Designing a nanobody against a Corynebacterium helix-turn-helix protein

The site on this Corynebacterium DNA binding protein poses a problem of mixed chemistry. Its helices and loops place leucine, alanine and proline beside amides and charged groups, so a binder must cover nonpolar surface without burying polar atoms unpaired. All structures and binding effects here are computed predictions, not measurements.

Target sequence: MSTEDKRRSPEPAWLLNITTDSRHAIAQRLGISHTKLNRQINGTTPLTADLVLNIAHAYKADPIRALLQAGKLTPSDMRPYSAANNALAALTNKTLLQELLRREPVEGD

Starting nanobody: EVQLVESGGGLVQTGDSLRLSCAASGSIDGSYWVAWFRQAPGKQRELVARVFSSGTIQYADFAKVRFTISRDTAKQTVYLQMSSLRPEDTAVYYCAVVTFTNAYWGQGTQVTVSS

Computed backbone of the complex, before any changes:
């Protein structure tokens, strides 16, 4: 691990909110190459929504929350679904984000 | 944006206690959780302990009995009290503050436990 890697956050929030397992353990659990995982996490190759979803599913975490945290969805993307659900129909982007923050990162309910 | 600075590391003997501090440059009140991680030479980084905004605390199995995480919100500081230190606790200890979209990490503080 390089000195530069130690200074930057090596694990992003979306990943840490799913699991605190090492990248080695994550790669083994998914059956993917450790190198491929590292490239996307470090930003050497673009982070894909597929990887985010695969990790969220493997750890039974909320996939929508993971996509939002990873920047693959925005609060604005959620607005049509908020209009279809009365509990979320009047939510602003700020209020929706506050609700997602209130939820602890736990199993996929 | 938050900067984190760890302190309190050093060279100690087996059985000693040590208190690590992590000072934040700004408010961490909006954080989802704060934590200590460690990384020993040649090993993967691992969670030591974290405290969620709810006050819920999670410890790694190796830390449950010997280590205590705490937070002083007035000082914007996170602590790790380590007791009964062993050579296998030798590592760089990192503080982390995690929000919904961002993770902030300190530079790390070296803890070395001699036999």
């Amino acid at each position: 691990m390089s000195t530069e890697d130690k200074r930057r956050s090596p694990e992003p929030a979306w990943l840490l909110n799913i699991t605190t397992d090492s990248r080695h353990a994550i790669a083994q659990r998914l059956g993917i190459s450790h190198t491929k995982l590292n490239r996307q996490i470090n930003g050497t190759t673009p982070l894909t929504a597929d990887l985010v979803l695969n990790i969220a599913h493997a750890y039974k975490a909320d996939p929508i929350r993971a996509l939002l945290q990873a920047g693959k969805l925005t609060p604005s993307d959620m607005r049509p679904y908020s209009a279809a659900n009365n509990a979320l129909a009047a939510l602003t982007n700020k209020t929706l984000l506050q609700e997602l923050l209130r939820r602890e990162p736990v199993e996929g309910d | 944006e938050v900067q984190l600075v760890e302190s309190g590391g050093g060279l100690v003997q087996t059985g000693d206690s040590l208190r690590l501090s992590c000072a934040a440059s700004g408010s961490i009140d909006g954080s989802y959780w704060v934590a200590w991680f460690r990384q020993a030479p040649g090993k993967q980084r691992e969670l030591v302990a974290r405290v969620f905004s709810s006050g819920t605390i999670q410890y790694a199995d190796f830390a449950k009995v010997r280590f205590t995480i705490s937070r002083d919100t007035a000082k914007q500081t996170v602590y790790l009290q380590m007791s009964s230190l062993r050579p296998e606790d030798t590592a760089v200890y990192y503080c982390a503050v995690v929000t919904f979209t961002n993770a902030y990490w300190g530079q790390g503080t070296q803890v070395t436990v001699s036999s």

Numbering runs sequentially along each chain, not by an antibody scheme. Edits always refer to the binder and are made on the template, the best design so far.

In the starting model, the binder's CDR3 residue F100 lies against target R65, L68, Q69 and several leucines, while CDR1 residue W33 meets target L16 and N17. The binder's framework reaches target P10, L16, T20 and S22.

Trial 1. Is R50→K + S54→V + F100→L + A103→L affinity-enhancing, affinity-reducing or affinity-neutral?

Result: Predicted to be strongly affinity-reducing. No reliable pose emerges. Valine cannot keep the hydrogen bond from CDR2 residue S54 to target E104, leucine lacks F100's broad ring, and enlarging A103 may crowd target A13. No single edit can be blamed.

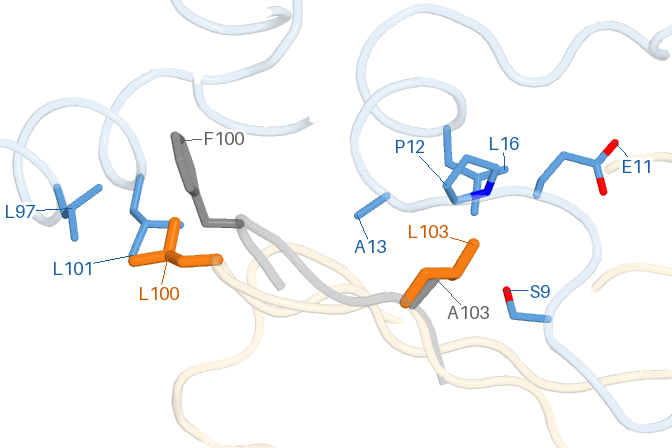
F100→L and A103→L overlaid on the template's pose near target A13, L16 and L97, with old side chains gray, new ones orange and target residues blue. In every panel, a dashed line is a polar contact in that particular model; the text follows the consensus of the predictions, so the two can differ.

Trial 2. Consider Y32→A + S54→F + F100→L + T101→K. Does it raise, lower or preserve binding?

Result: It roughly preserves predicted binding. Binder Y32 gives up its packing and its hydrogen bonds to target R65 and R103, position 54 loses target E104, and L100 only grazes the surface. Binder V98 gains target L16, but the contacts do not explain why so many losses cost so little. The template stays.

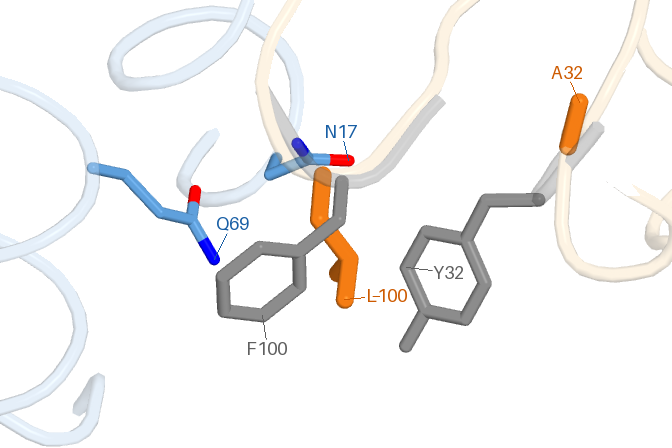
F100→L and Y32→A near target N17 and Q69, with the old binder overlaid on the new pose.

Trial 3. Does S54→I + N102→R raise binding?

Result: It doesn't; predicted binding falls. Isoleucine removes the hydroxyl that bonds to target E104, and arginine brings bulk and charge to a CDR3 position that only brushes target A13. Without a dependable pose, either explanation is tentative.

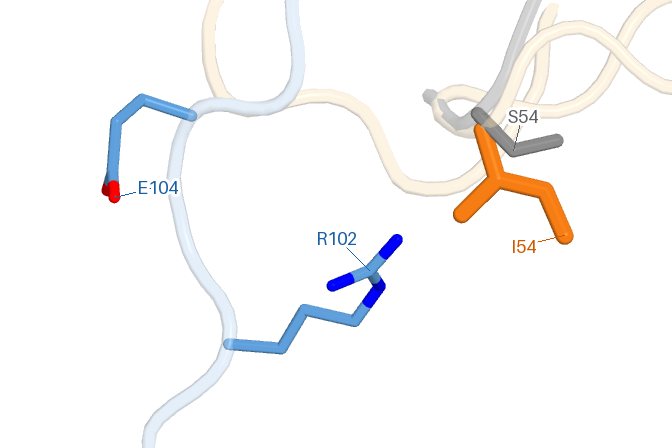
S54→I beside target R102 and E104.

Trial 4. Verdict on S54→Y + A103→L?

Result: Highly detrimental in the prediction. The binder finds no convincing placement. Both edits enlarge small residues, which face target E104 and A13 respectively. Since a ring at 54 is tolerated in trial 2, suspicion leans toward crowding by L103.

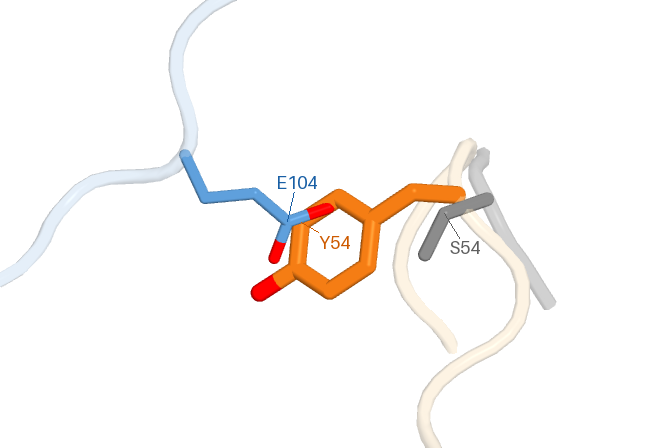
S54→Y overlaid on the template's pose beside target E104.

Trial 5. Categorise V34→T + T101→Y: affinity-enhancing, affinity-reducing or affinity-neutral?

Result: Predicted to be strongly affinity-enhancing. In CDR3, T101 only skims target A13 and Q69, whereas tyrosine packs against Q69, plausibly by offering a flat face to its side chain. Binder V98 also gains target L16, and W105 gains target E11. Position 34 in CDR1 makes no lasting contact, though it may help indirectly. Both edits enter the template.

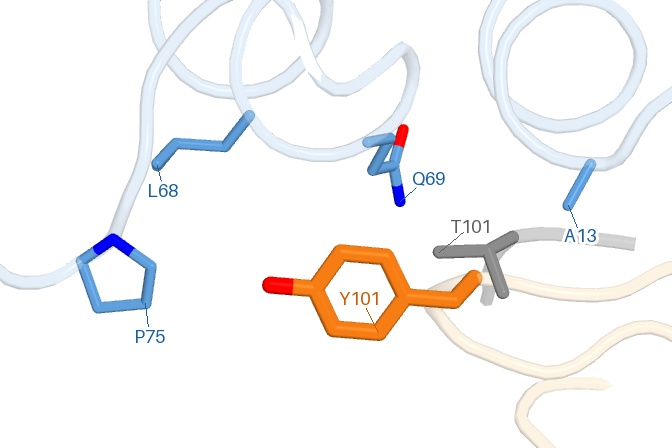
T101→Y among target A13, L68, Q69 and P75.

Trial 6. Does Y101→T + N102→T raise, lower or preserve binding?

Result: It lowers predicted binding. Position 101 returns to a glancing contact, the pose shifts, and binder V98 loses target L16. Position 102 brushes target A13 as before, so the missing ring is the likelier cause.

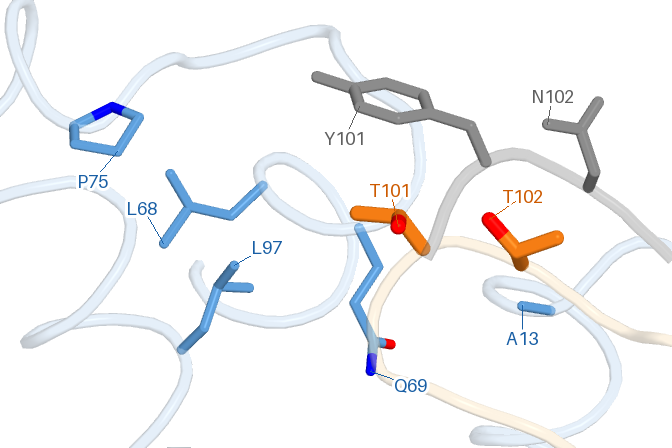
Y101→T and N102→T near target A13, L68 and Q69.

Trial 7. Say whether F100→Y + Y101→R raises binding.

Result: It doesn't; modelled binding drops sharply. Y100 keeps target R65 and Q69 but loses L68 and the backbone hydrogen bond to Q69, perhaps because its hydroxyl suits the leucine's surroundings poorly. R101 trades ring packing for a hydrogen bond to the backbone of target L68. Binder W105 also loses its bond to the backbone of target E11.

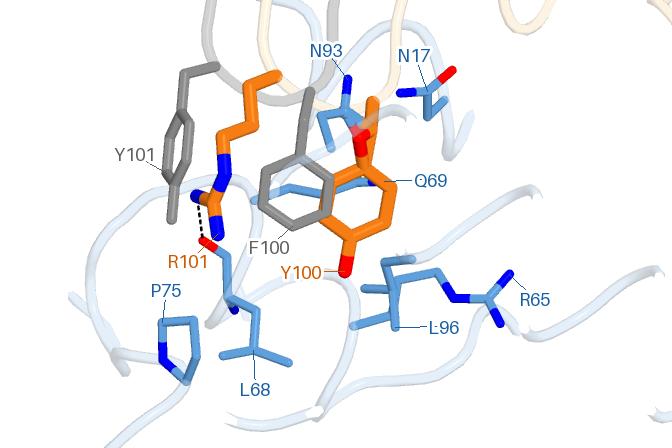
F100→Y and Y101→R near target R65, L68 and Q69.

Trial 8. What is the verdict on R50→K + F100→L?

Result: Predicted to be highly detrimental. F100's packing on target R65, L68 and Q69 and its backbone hydrogen bond give way to faint contacts, suggesting that leucine fills this space poorly. In CDR2, lysine also loses R50's light touch on target L16 and T20 and may share the blame.

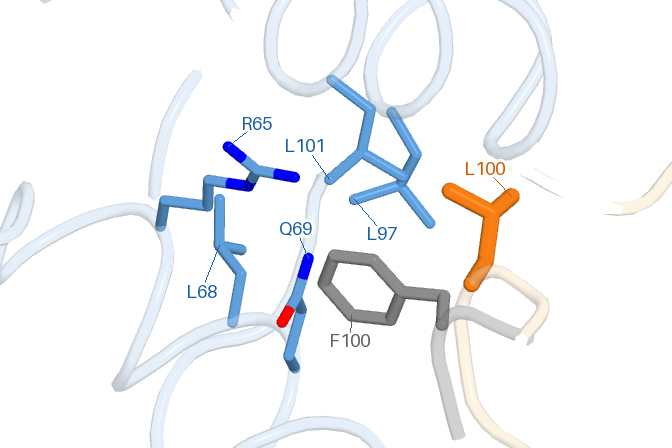
F100→L near target R65, L68, Q69 and L97.

Trial 9. Is W33→S + N102→T affinity-enhancing, affinity-reducing or affinity-neutral?

Result: Affinity-enhancing, by prediction. Serine surrenders tryptophan's packing on target L16 and hydrogen bond to N17, and binder F100 loses its backbone bond to target Q69. However, binder R50 now bonds to the backbone of target L16, possibly using the vacated room. T102 still only brushes target A13. The contacts explain the gain poorly, but both edits carry forward.

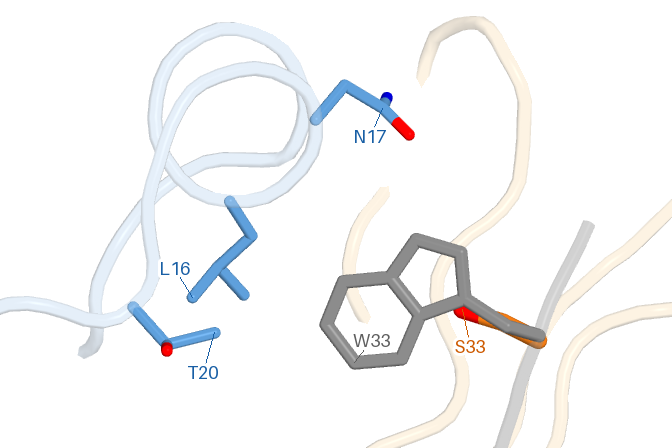
W33→S beside target L16, N17 and T20.

Trial 10. Consider R50→K + F100→W + Y101→F + T102→A. Is binding raised, lowered or preserved?

Result: Predicted binding is greatly lowered. No trustworthy pose remains. Lysine may be unable to reproduce R50's bond to target L16, and tryptophan may be too large for the space by target R65, L68 and Q69. The trimming of 101 and 102 cannot be judged separately.

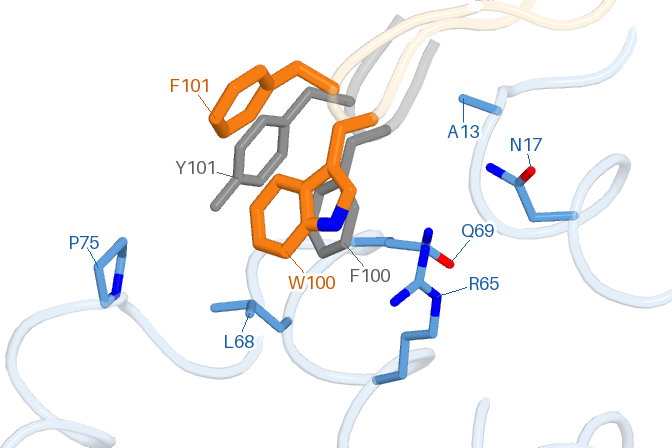
F100→W and Y101→F overlaid on the template's pose near target R65, L68 and Q69.

Trial 11. Does G30→S + S33→W + S53→P + Q58→E raise binding?

Result: It does, in the model. W33 again packs on target L16 and bonds to N17, and binder F100 recovers its backbone bond to target Q69, while R50 loses its bond to target L16. S30 in CDR1 and P53 and E58 in CDR2 make no steady contact, though proline might stiffen its loop. Tryptophan cannot take sole credit, as the design also improves when it leaves in trial 9. All four edits join the template.

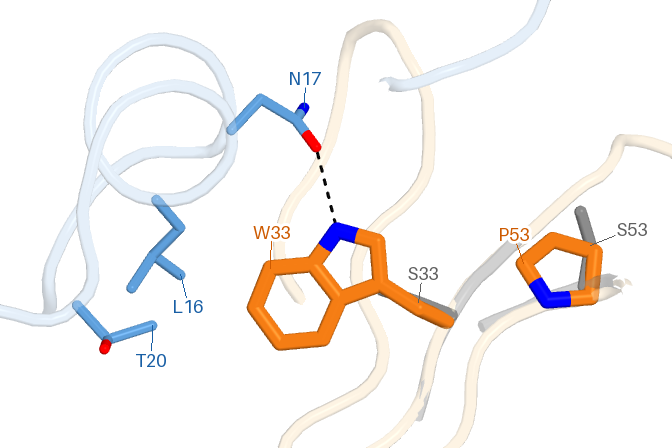
S33→W and S53→P, shown with target L16, N17 and T20.

Trial 12. Verdict on V98→I + T99→D?

Result: Predicted to be detrimental. In CDR3, isoleucine keeps valine's packing on target A13 and L16, but aspartate loses T99's backbone hydrogen bond to target N17. Because that bond uses the main chain, the side chains probably act by altering how the loop sits.

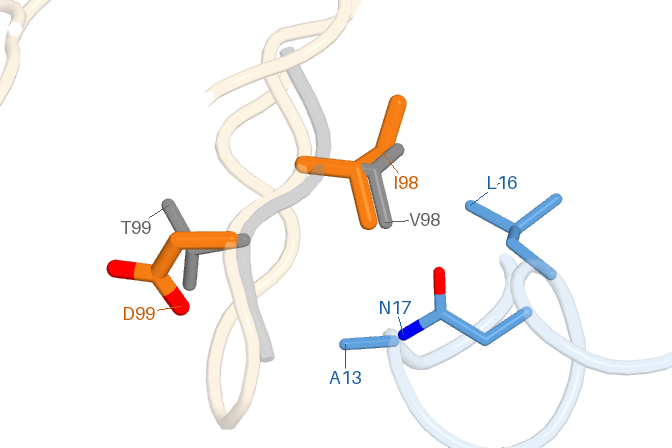
V98→I and T99→D near target A13, L16 and N17.

Trial 13. Categorise F52→Y + T99→M: affinity-enhancing, affinity-reducing or affinity-neutral?

Result: Strongly affinity-reducing, as computed. The backbone bond from 99 to target N17 disappears again, and binder A103 loses target P12. Neither ring at 52 in CDR2 holds a steady contact here. Two unlike replacements losing the same bond suggest that threonine helps shape CDR3.

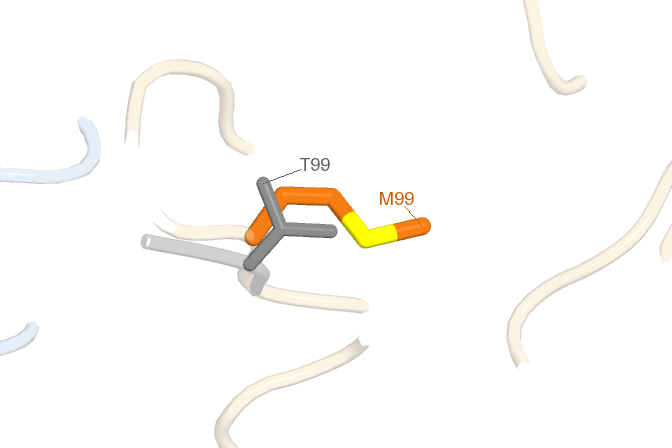
T99→M, with no target residue close enough to be drawn.

Trial 14. Does W33→S + F100→Y + Y101→L + T102→F raise, lower or preserve binding?

Result: It lowers predicted binding steeply. The model offers no credible pose. Serine at 33 has been tolerated before, so the likelier trouble lies in CDR3, where both rings facing target Q69 change and a bulky group arrives near target A13.

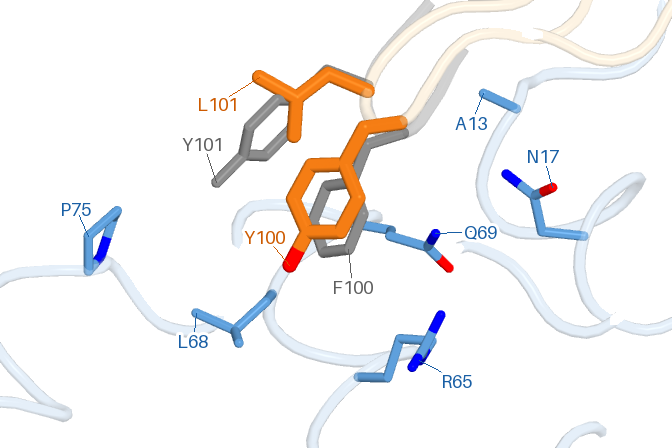
F100→Y and Y101→L overlaid on the template's pose near target R65, L68 and Q69.

Trial 15. Say whether R50→I + T102→V raises binding.

Result: It doesn't; a large loss is predicted. The pose becomes uncertain, although R50 only grazes target L16 and T20, and T102 target A13. Both edits replace polar groups with hydrocarbon, but such light contacts do not explain the size of the loss.

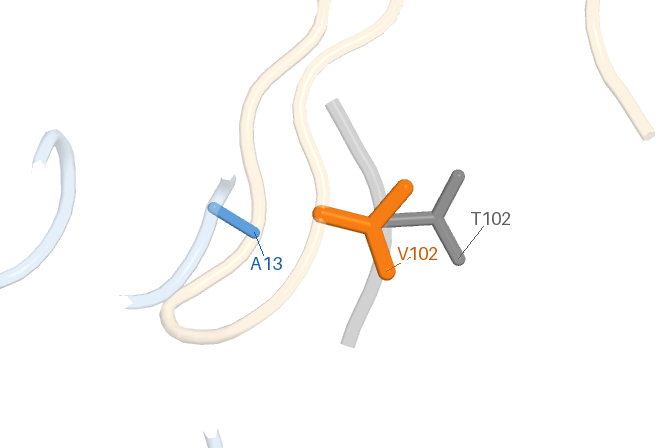
T102→V overlaid on the template's pose beside target A13.

Trial 16. What is the verdict on V98→S + F100→G?

Result: Highly detrimental to predicted binding. No firm pose is found. Serine removes nonpolar cover from target A13 and L16, while glycine strips the ring from target R65, L68 and Q69 and may loosen the loop.

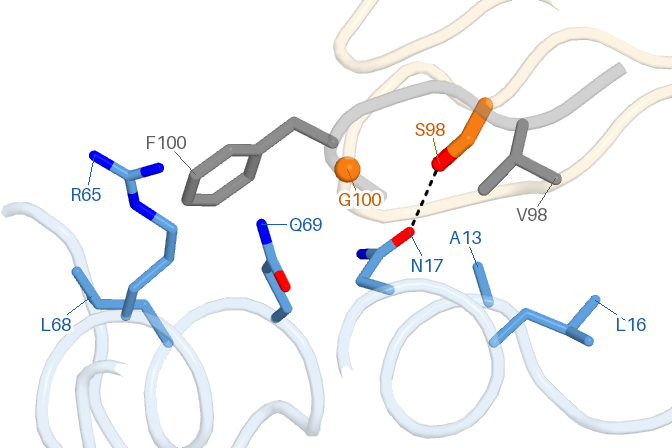
F100→G and V98→S near target A13, L16, R65, L68 and Q69.

The best design comes from trial 11 and carries G30→S + V34→T + S53→P + Q58→E + T101→Y + N102→T. It has a confidently modelled interface and is predicted to bind far better than the start.

Final nanobody: EVQLVESGGGLVQTGDSLRLSCAASGSIDSSYWTAWFRQAPGKQRELVARVFPSGTIEYADFAKVRFTISRDTAKQTVYLQMSSLRPEDTAVYYCAVVTFYTAYWGQGTQVTVSS

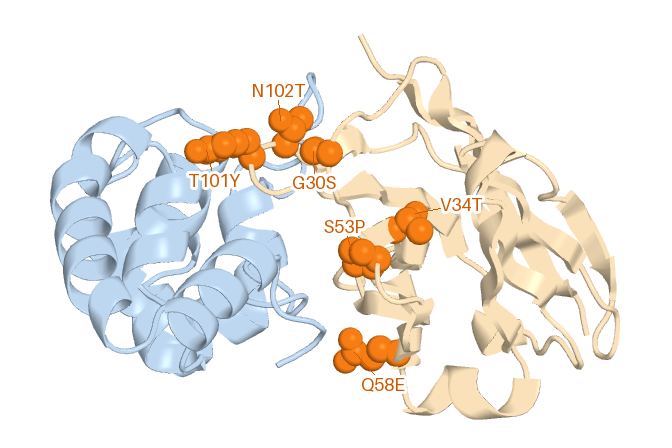
The final complex, with the target pale blue, the binder pale orange and side chains that differ from the start as orange spheres.

The predictions favor a CDR3 that sets two rings against the target: F100 on R65, L68 and Q69, and Y101 on Q69. They also favor compact nonpolar residues, binder V98 and A103, over target P12, A13 and L16, with threonine at 99 keeping the backbone bond to target N17. Binder W33 fits target L16 and N17, although serine is tolerated there. The framework completes the interface: F37 and L47 cover target T20, Q44 meets target S22 and H24, R45 forms a salt bridge with target E11, and W105 packs on target P10, E11 and L16.

The predictions argue against replacing R50, T99 or Y101, or enlarging A103. They also discourage changing F100, which accompanies a large loss in every case but trial 2. These edits are only ever tried in combination, so the cost of each remains an inference.